Nanobody designs against PilP

The target is pilus assembly protein PilP from Rhodobacterales: MTQMNAGGTTPPNVASKATTRVPMSKNRPMVIGIFGPENDLTALVRLPGGKTTKVQRGERLTGKQVVRIDSEGLVLARGGREERLALP

The starting nanobody, numbered sequentially like the target, is: QVQLVESGGGLVQPGGSLRLSCAASGFTFPIHAMGWYRQAPGKQRELVARFFISGSTYYADSVKGRFTISGDNAKNTVYLQMNSLKPEDTAVYYCNAKTDKPDIFAPFYDYWGQGTQVTVSS

Modelled complex:
């Protein structure tokens, strides 16, 4: 994935340095991987109970909907409110 | 042998309706999601609507309120009801099916139909 030179997006490493999560809630899912083609990404997510699952744009996660996946994480939405989950 | 069979495309006037169908057969892994993507000339293929095996649905903002995706799990078939069609909906529409791999760290398998043309023109 990172050896592809066709992308017009920011390299994954740039955004990860700007995000420091203190404190972290144990009740929130954690994005632990992003893979797939640029316009149809899959996110690997660790759920609060410890289970790991794969999600696509449009899937529901913890009662919210995945509305976007990018190289830096994903966005959940419910009732017009958005929440971003970033790669650590 | 995996097959996705699409139907229902055509030429329609602005404000008109079309119903697309996609029947899936030959899958050896459970289908995680089926959906519709579209590609207009000179544009990237984009997700239009997705139907998950759970029954959940997703719609792109550009089609919300106008398009409805539904599924018949007994027939492994999804439908896209397209109402209030606009010229900007003109595109080749592709059915997609995603199946899970045994390896949780691997991407989903993708399967694509050959596409059906939808043209919205006066």
């Amino acid at each position: 994935m990172t050896q592809m030179n066709a992308g017009g997006t920011t390299p994954p490493n740039v955004a990860s340095k700007a995000t420091t999560r203190v404190p972290m809630s144990k009740n929130r899912p954690m994005v632990i991987g992003i893979f797939g083609p640029e316009n149809d990404l899959t996110a690997l997510v660790r759920l609060p109970g410890g289970k790991t699952t794969k999600v696509q744009r449009g899937e529901r996660l913890t009662g919210k909907q995945v509305v976007r996946i990018d190289s830096e994480g994903l966005v959940l939405a419910r009732g017009g409110r958005e929440e971003r989950l970033a790669l650590p | 042998q995996v097959q996705l069979v699409e139907s229902g495309g055509g030429l329609v006037q602005p404000g008109g309706s079309l119903r697309l169908s996609c029947a899936a057969s030959g899958f050896t892994f459970p289908i995680h999601a089926m959906g519709w993507y579209r590609q207009a000339p000179g544009k990237q293929r984009e997700l239009v609507a997705r139907f998950f095996i759970s029954g959940s649905t997703y719609y792109a903002d550009s089609v919300k309120g106008r398009f409805t995706i539904s599924g018949d799990n007994a027939k492994n078939t999804v439908y896209l009801q397209m109402n209030s069609l606009k010229p900007e909906d003109t595109a080749v529409y592709y059915c997609n099916a995603k199946t899970d791999k045994p390896d949780i760290f691997a991407p989903f398998y993708d399967y694509w139909g050959q596409g059906t043309q939808v043209t919205v023109s006066s």

Every structure and binding outcome here is a prediction, and nothing is measured.

1. Q: Binder Thr57 makes a backbone hydrogen bond to target Gln65. Is glutamine in its place predicted to be enhancing, neutral or detrimental for affinity?

A: Neutral. The bond persists, probably because it does not involve the side chain. The starting design remains the current lead.

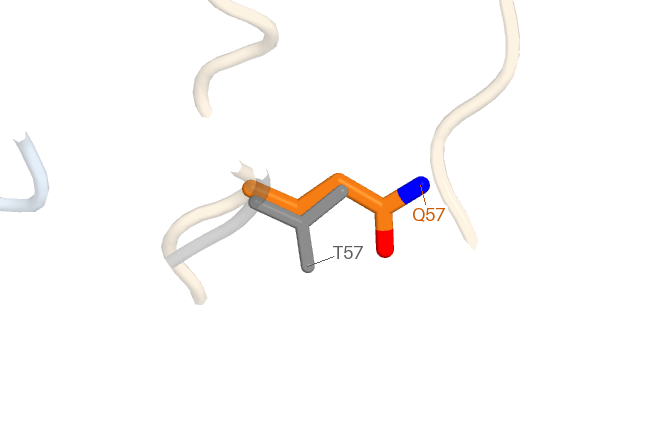
Glutamine (orange) in place of binder Thr57 (gray), with no target residues (blue in other close-ups) near enough to draw. The close-ups each come from a single predicted structure, whose polar contacts are dashed; some don't hold up in repeat predictions, and the text doesn't count them.

2. Q: What's the likely effect of histidine in place of Phe52, which rests against target Gly58 and Glu59?

A: Likely no real change in predicted binding. Histidine still touches target Glu59 and hydrogen-bonds to target Gln56, perhaps offsetting contacts lost at binder Arg50 and Ser56.

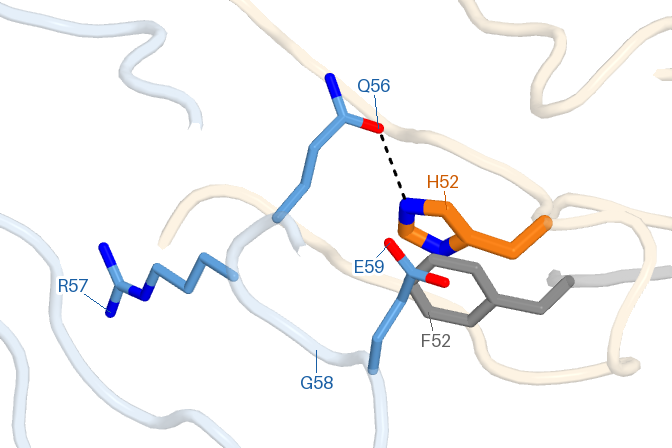
Histidine in place of Phe52, with target Gln56, Arg57, Gly58 and Glu59.

3. Q: Pro107 only grazes target Phe35 and Lys54. Would you estimate that tryptophan in its place strengthens, weakens or preserves binding?

A: Preserves it, by this estimate. Tryptophan lies against target Phe35 and Thr42, and its backbone bonds to target Lys54. Binder Ala106 loses its own bond to that lysine, so the gains may be largely a trade.

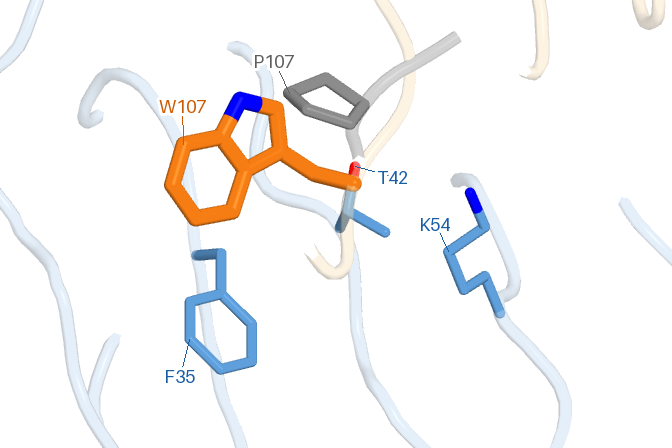
Tryptophan in place of Pro107, with target Phe35, Thr42 and Lys54.

4. Q: Arg50 forms a salt bridge with target Asp40 and contacts target Gln56 and Arg57. Asp100 pairs with target Lys54, and Phe108 covers target Thr42, Lys54 and Gln56. How would you classify tyrosine, asparagine and leucine in their respective places?

A: Strongly detrimental to predicted affinity. No reliable pose emerges. Removing two charge pairs and an aromatic ring together leaves the individual costs unknown.

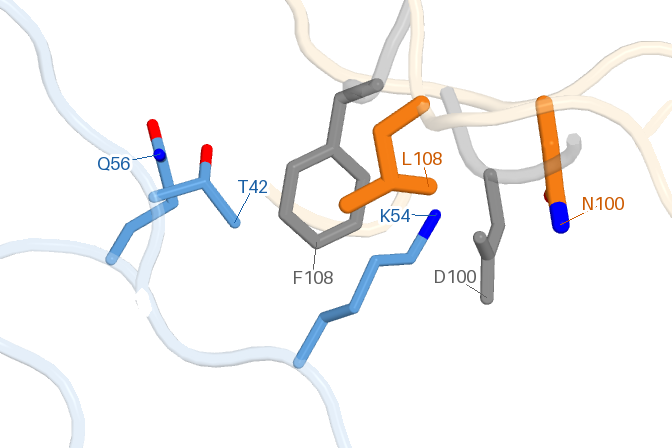
Leucine in place of Phe108 and asparagine in place of Asp100, overlaid on the earlier pose with target Thr42, Lys54 and Gln56.

5. Q: What's the likely effect of tyrosine in place of Phe105, which touches target Leu44?

A: Likely little change in modelled binding. The ring keeps that contact, and the added hydroxyl finds no steady partner.

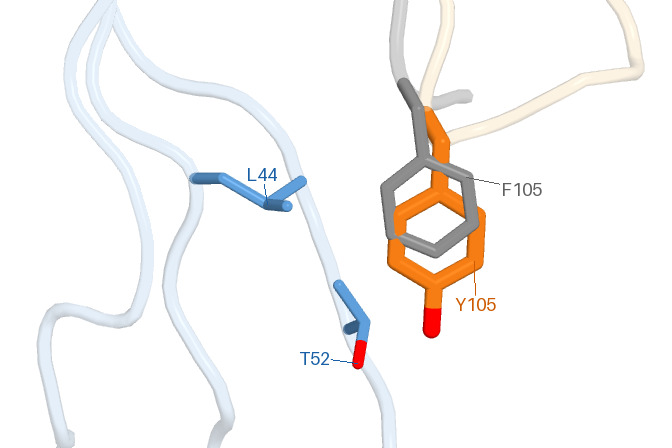
Tyrosine in place of Phe105, with target Leu44 and Thr52.

6. Q: What is your estimate for tyrosine in place of Arg50 alone, the partner of target Asp40, Gln56 and Arg57?

A: It weakens binding greatly, by this estimate, leaving no dependable pose. A neutral ring cannot replace the salt bridge, and this substitution could by itself account for design 4.

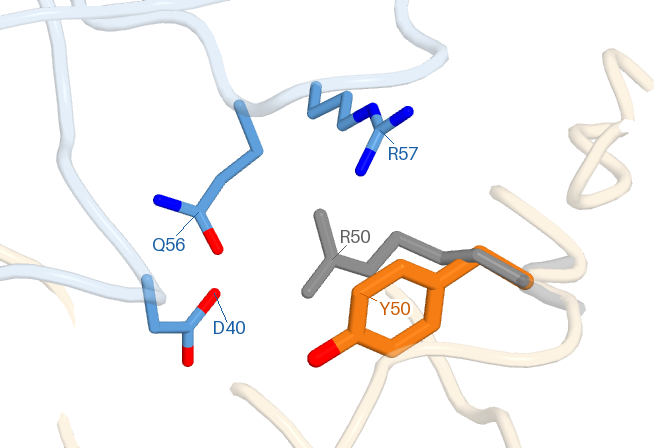
Tyrosine in place of Arg50, overlaid on the earlier pose with target Asp40, Gln56 and Arg57.

7. Q: Arg50 and Lys98 both pair with target Asp40, and Asp100 with target Lys54. Classify threonine in place of each of the first two, with glutamine in place of Asp100.

A: Strongly detrimental, as predicted here. The binder finds no convincing placement, plausibly because all three charged partners are gone.

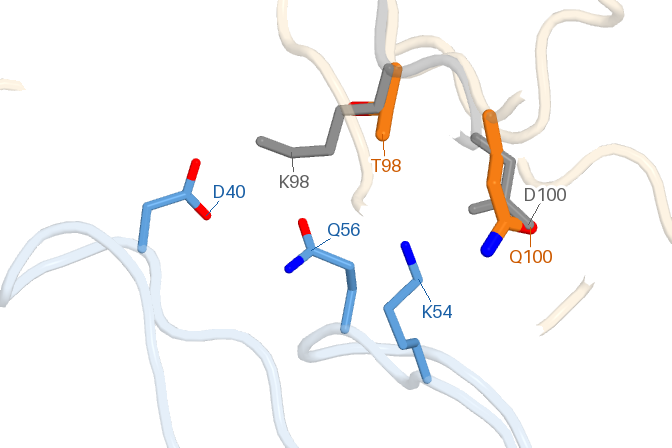
Threonine in place of Lys98 and glutamine in place of Asp100, overlaid on the earlier pose with target Asp40, Lys54 and Gln56.

8. Q: Tyr58 hydrogen-bonds to target Arg57 and lies against it and target Gly58. What's the likely effect of aspartate in its place?

A: Likely a gain in predicted binding, making this the current lead. Aspartate touches both residues and forms a salt bridge with the arginine, to which the backbone of binder Tyr59 now also bonds. These seem to outweigh contacts lost at binder Ser56 and Thr57.

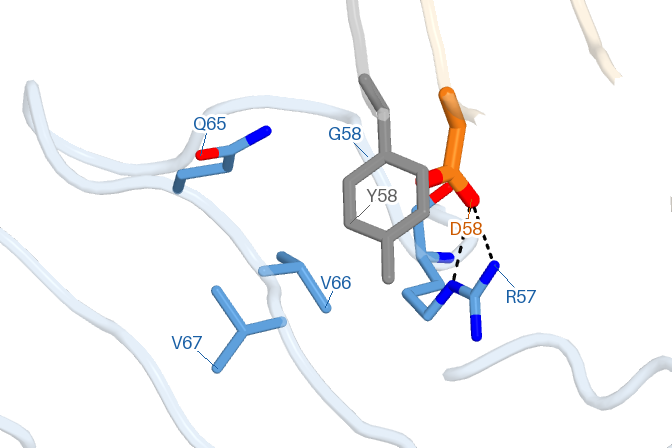
Aspartate in place of Tyr58, with target Arg57, Gly58, Gln65, Val66 and Val67.

9. Q: Does glutamine in place of Asp58, now paired with target Arg57, strengthen, weaken or preserve binding?

A: Weakens it sharply, by this estimate. Glutamine touches the arginine without a salt bridge, and binder Tyr37, Arg45 and Tyr59 lose contacts. Polarity alone appears insufficient here.

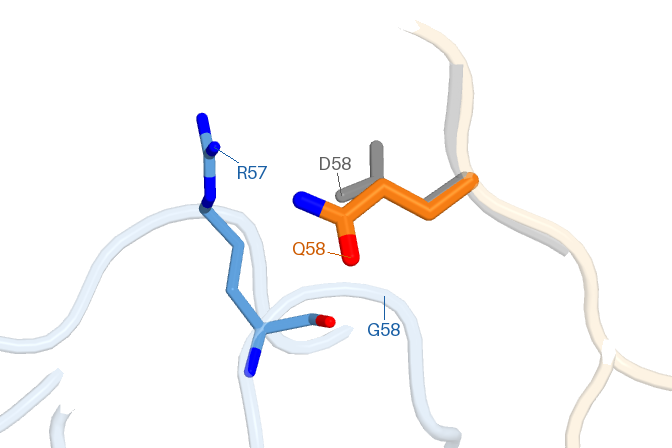
Glutamine in place of Asp58, with the old binder overlaid on the new pose beside target Arg57 and Gly58.

10. Q: Arg50, Asp58 and Pro107 engage target Asp40, Arg57 and Phe35, respectively. How would you classify tyrosine, glutamine and histidine in their places?

A: Highly detrimental to computed affinity, with no trustworthy pose. The first two substitutions are each costly alone, so this says little about histidine.

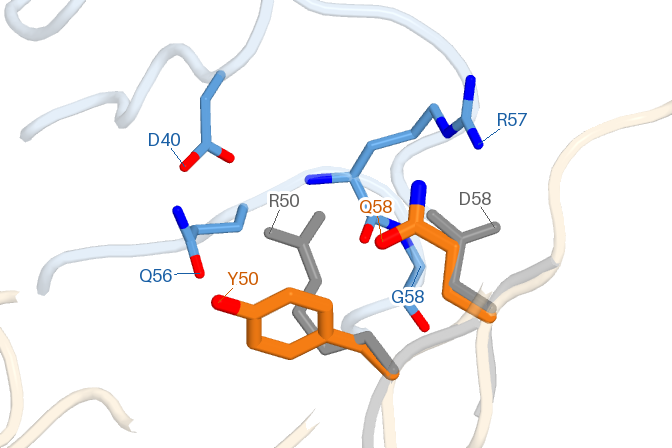
Glutamine in place of Asp58 and tyrosine in place of Arg50, overlaid on the earlier pose with target Asp40, Gln56, Arg57 and Gly58.

11. Q: His32 hydrogen-bonds to target Glu59, Asp58 pairs with target Arg57, and the Ala106 backbone bonds to target Lys54. What's the likely effect of arginine, glutamate and tryptophan in their respective places?

A: Likely a large loss in predicted binding. The pose is unresolved even though position 58 stays acidic. All three side chains grow, so crowding is possible, but no single cause stands out.

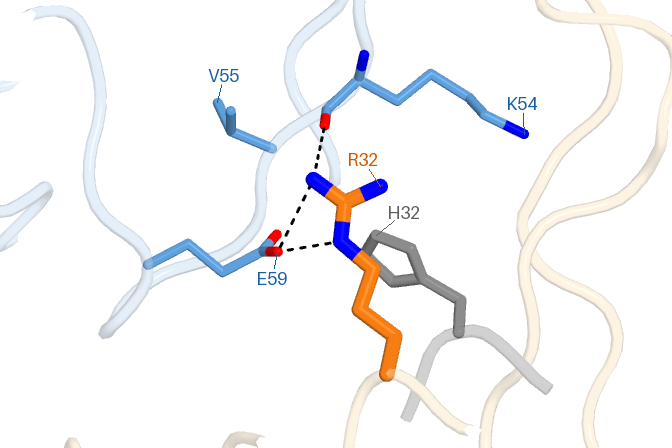
Arginine in place of His32, with target Lys54, Val55 and Glu59.

12. Q: What is your estimate for glutamine in place of Phe108, which spans target Thr42, Lys54 and Gln56?

A: Binding weakens greatly, by this estimate. Glutamine only brushes the latter two, and binder Asp100 loses its salt bridge, although binder Ile104 gains contacts. The broad ring probably supplies packing and helps position target Lys54.

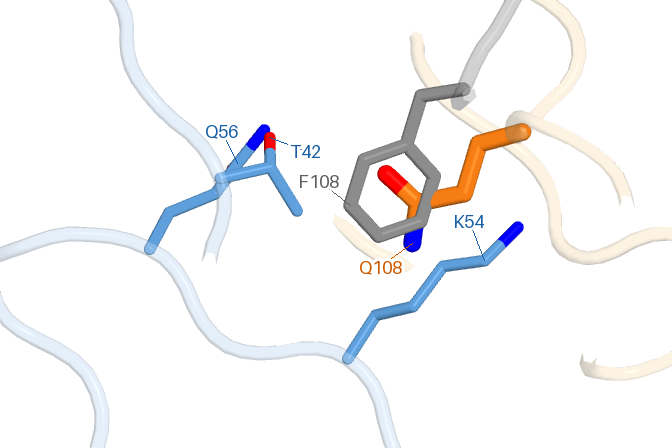
Glutamine in place of Phe108, with target Thr42, Lys54 and Gln56.

13. Q: Asp58 pairs with target Arg57, Lys98 pairs with target Asp40, and Ile104 touches target Thr52 and Lys54. Classify tyrosine, arginine and proline in their respective places.

A: Strongly detrimental to predicted affinity. Arginine keeps its charge pair, but tyrosine trades a salt bridge for a hydrogen bond and proline makes only glancing contact. Undoing design 8 and loosening the loop's packing may both contribute.

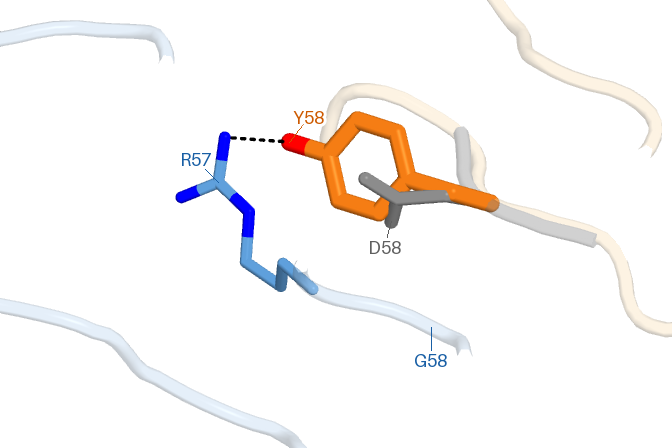
Tyrosine in place of Asp58, with the old binder overlaid on the new pose beside target Arg57 and Gly58.

14. Q: What's the likely effect of serine in place of Arg50, which reaches target Asp40, Gln56 and Arg57?

A: Likely a large loss in modelled binding. Serine makes no lasting target contact. Since tyrosine also fares badly, charge probably matters as well as reach.

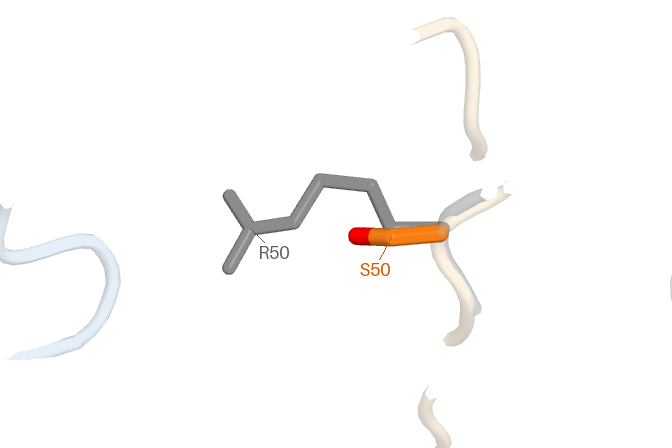
Serine in place of Arg50, with the old binder overlaid on the new pose and no target residue near enough to draw.

15. Q: Ala33 and Thr99 have no steady target partners, while Phe105 touches target Leu44. Do serine, valine and arginine in their respective places strengthen, weaken or preserve binding?

A: They strengthen it, by this estimate, and this becomes the current lead. Serine hydrogen-bonds to target Gln56 as binder Arg50 gives up its bond there. Valine makes no steady contact, arginine still touches target Leu44, and binder Ile104 swaps packing on target Lys54 for a backbone bond. The credit cannot be assigned to one substitution.

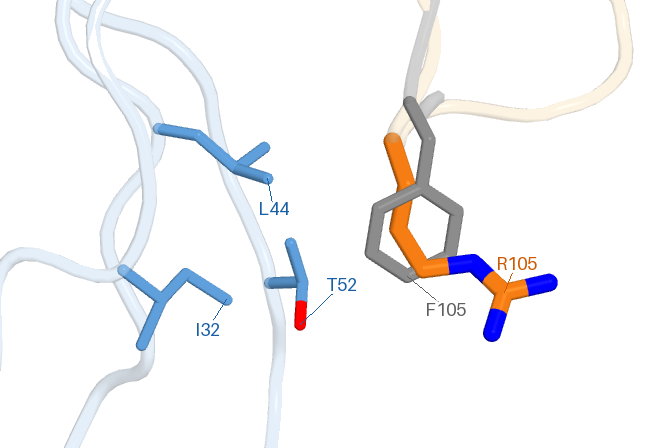
Arginine in place of Phe105, with target Ile32, Leu44 and Thr52.

16. Q: Asp58, Lys98 and Pro107 engage target Arg57, Asp40 and Phe35, respectively. How would you classify arginine, histidine and methionine in their places?

A: Severely detrimental to predicted affinity, with no credible pose. Arginine would face a like charge, and mostly neutral histidine is a poor partner for aspartate, though neither is tested alone.

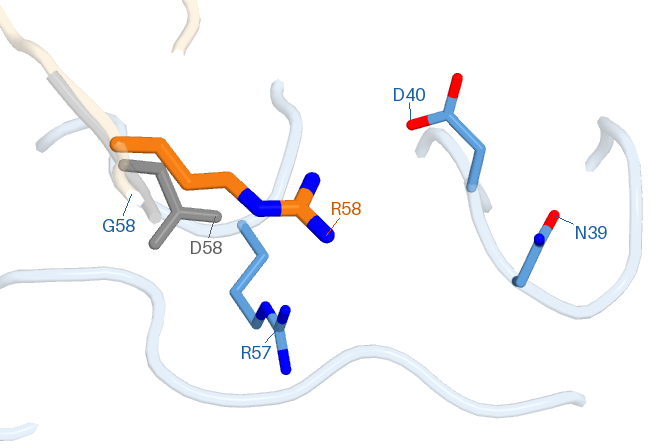
Arginine in place of Asp58, with target Asn39, Asp40, Arg57 and Gly58.

17. Q: What's the likely effect of serine in place of Pro107, which now rests on target Phe35?

A: Likely a loss in predicted binding. Serine's backbone bonds to target Lys54, but the phenylalanine contact disappears, as do contacts at binder Ile104 and Arg105. With tryptophan tolerated earlier, nonpolar packing may matter more than proline's rigidity.

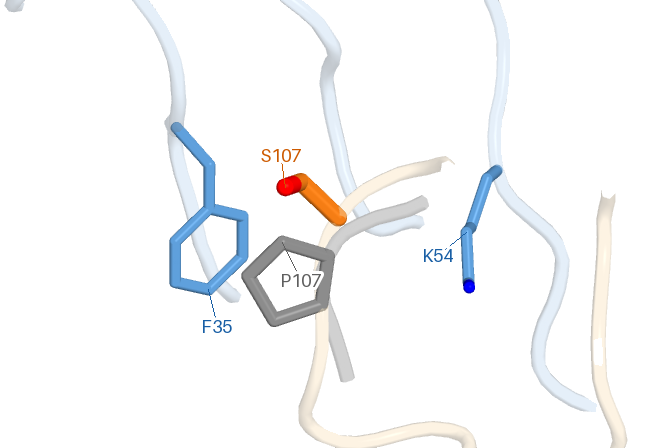
Serine in place of Pro107, with target Phe35 and Lys54.

18. Q: Pro30 has no steady target partner, Arg50 pairs with target Asp40, and the Ala106 backbone bonds to target Lys54. What is your estimate for serine, lysine and glutamate in their respective places?

A: Binding is preserved, by this estimate, and the current lead stays. Serine finds no partner, glutamate retains the backbone bond, and lysine keeps the salt bridge while hydrogen-bonding to target Gln56. This fits a need for positive charge at position 50.

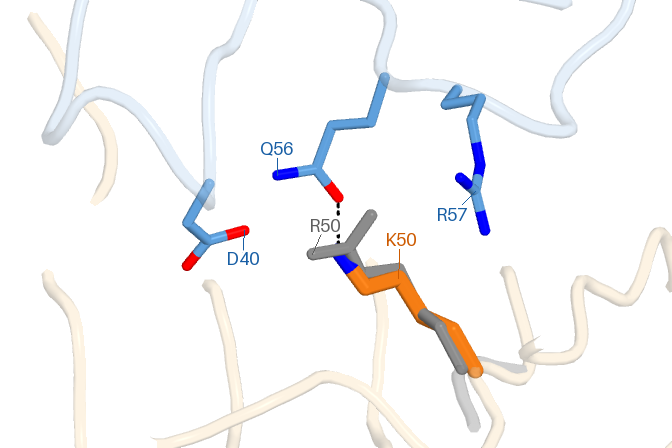
Lysine in place of Arg50, with target Asp40, Gln56 and Arg57.

The best overall is design 15, carrying Ser33, Asp58, Val99 and Arg105. It is predicted to bind far better than the start, with moderate confidence in its interface.

Its sequence is: QVQLVESGGGLVQPGGSLRLSCAASGFTFPIHSMGWYRQAPGKQRELVARFFISGSTDYADSVKGRFTISGDNAKNTVYLQMNSLKPEDTAVYYCNAKVDKPDIRAPFYDYWGQGTQVTVSS

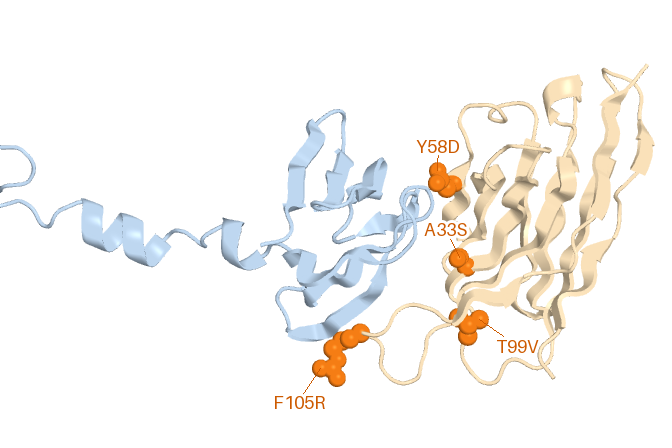
The final complex, with the target pale blue, the binder pale orange and the substituted side chains as orange spheres.

The predictions favor complementary charges on this target: a long, positive side chain at binder position 50 facing target Asp40, and aspartate at 58 facing target Arg57. Binder Lys98 and Asp100 add salt bridges to target Asp40 and Lys54, though neither is varied alone. The predictions also favor a broad hydrophobic ring at binder position 108, over target Thr42, Lys54 and Gln56, and nonpolar packing at 107 against target Phe35. Binder positions 52, 57 and 105 tolerate the alternatives tried. The substitutions to avoid, by these estimates, are neutral residues at 50, glutamine at 58 or 108, serine at 107 and, less certainly, positive charge at 58.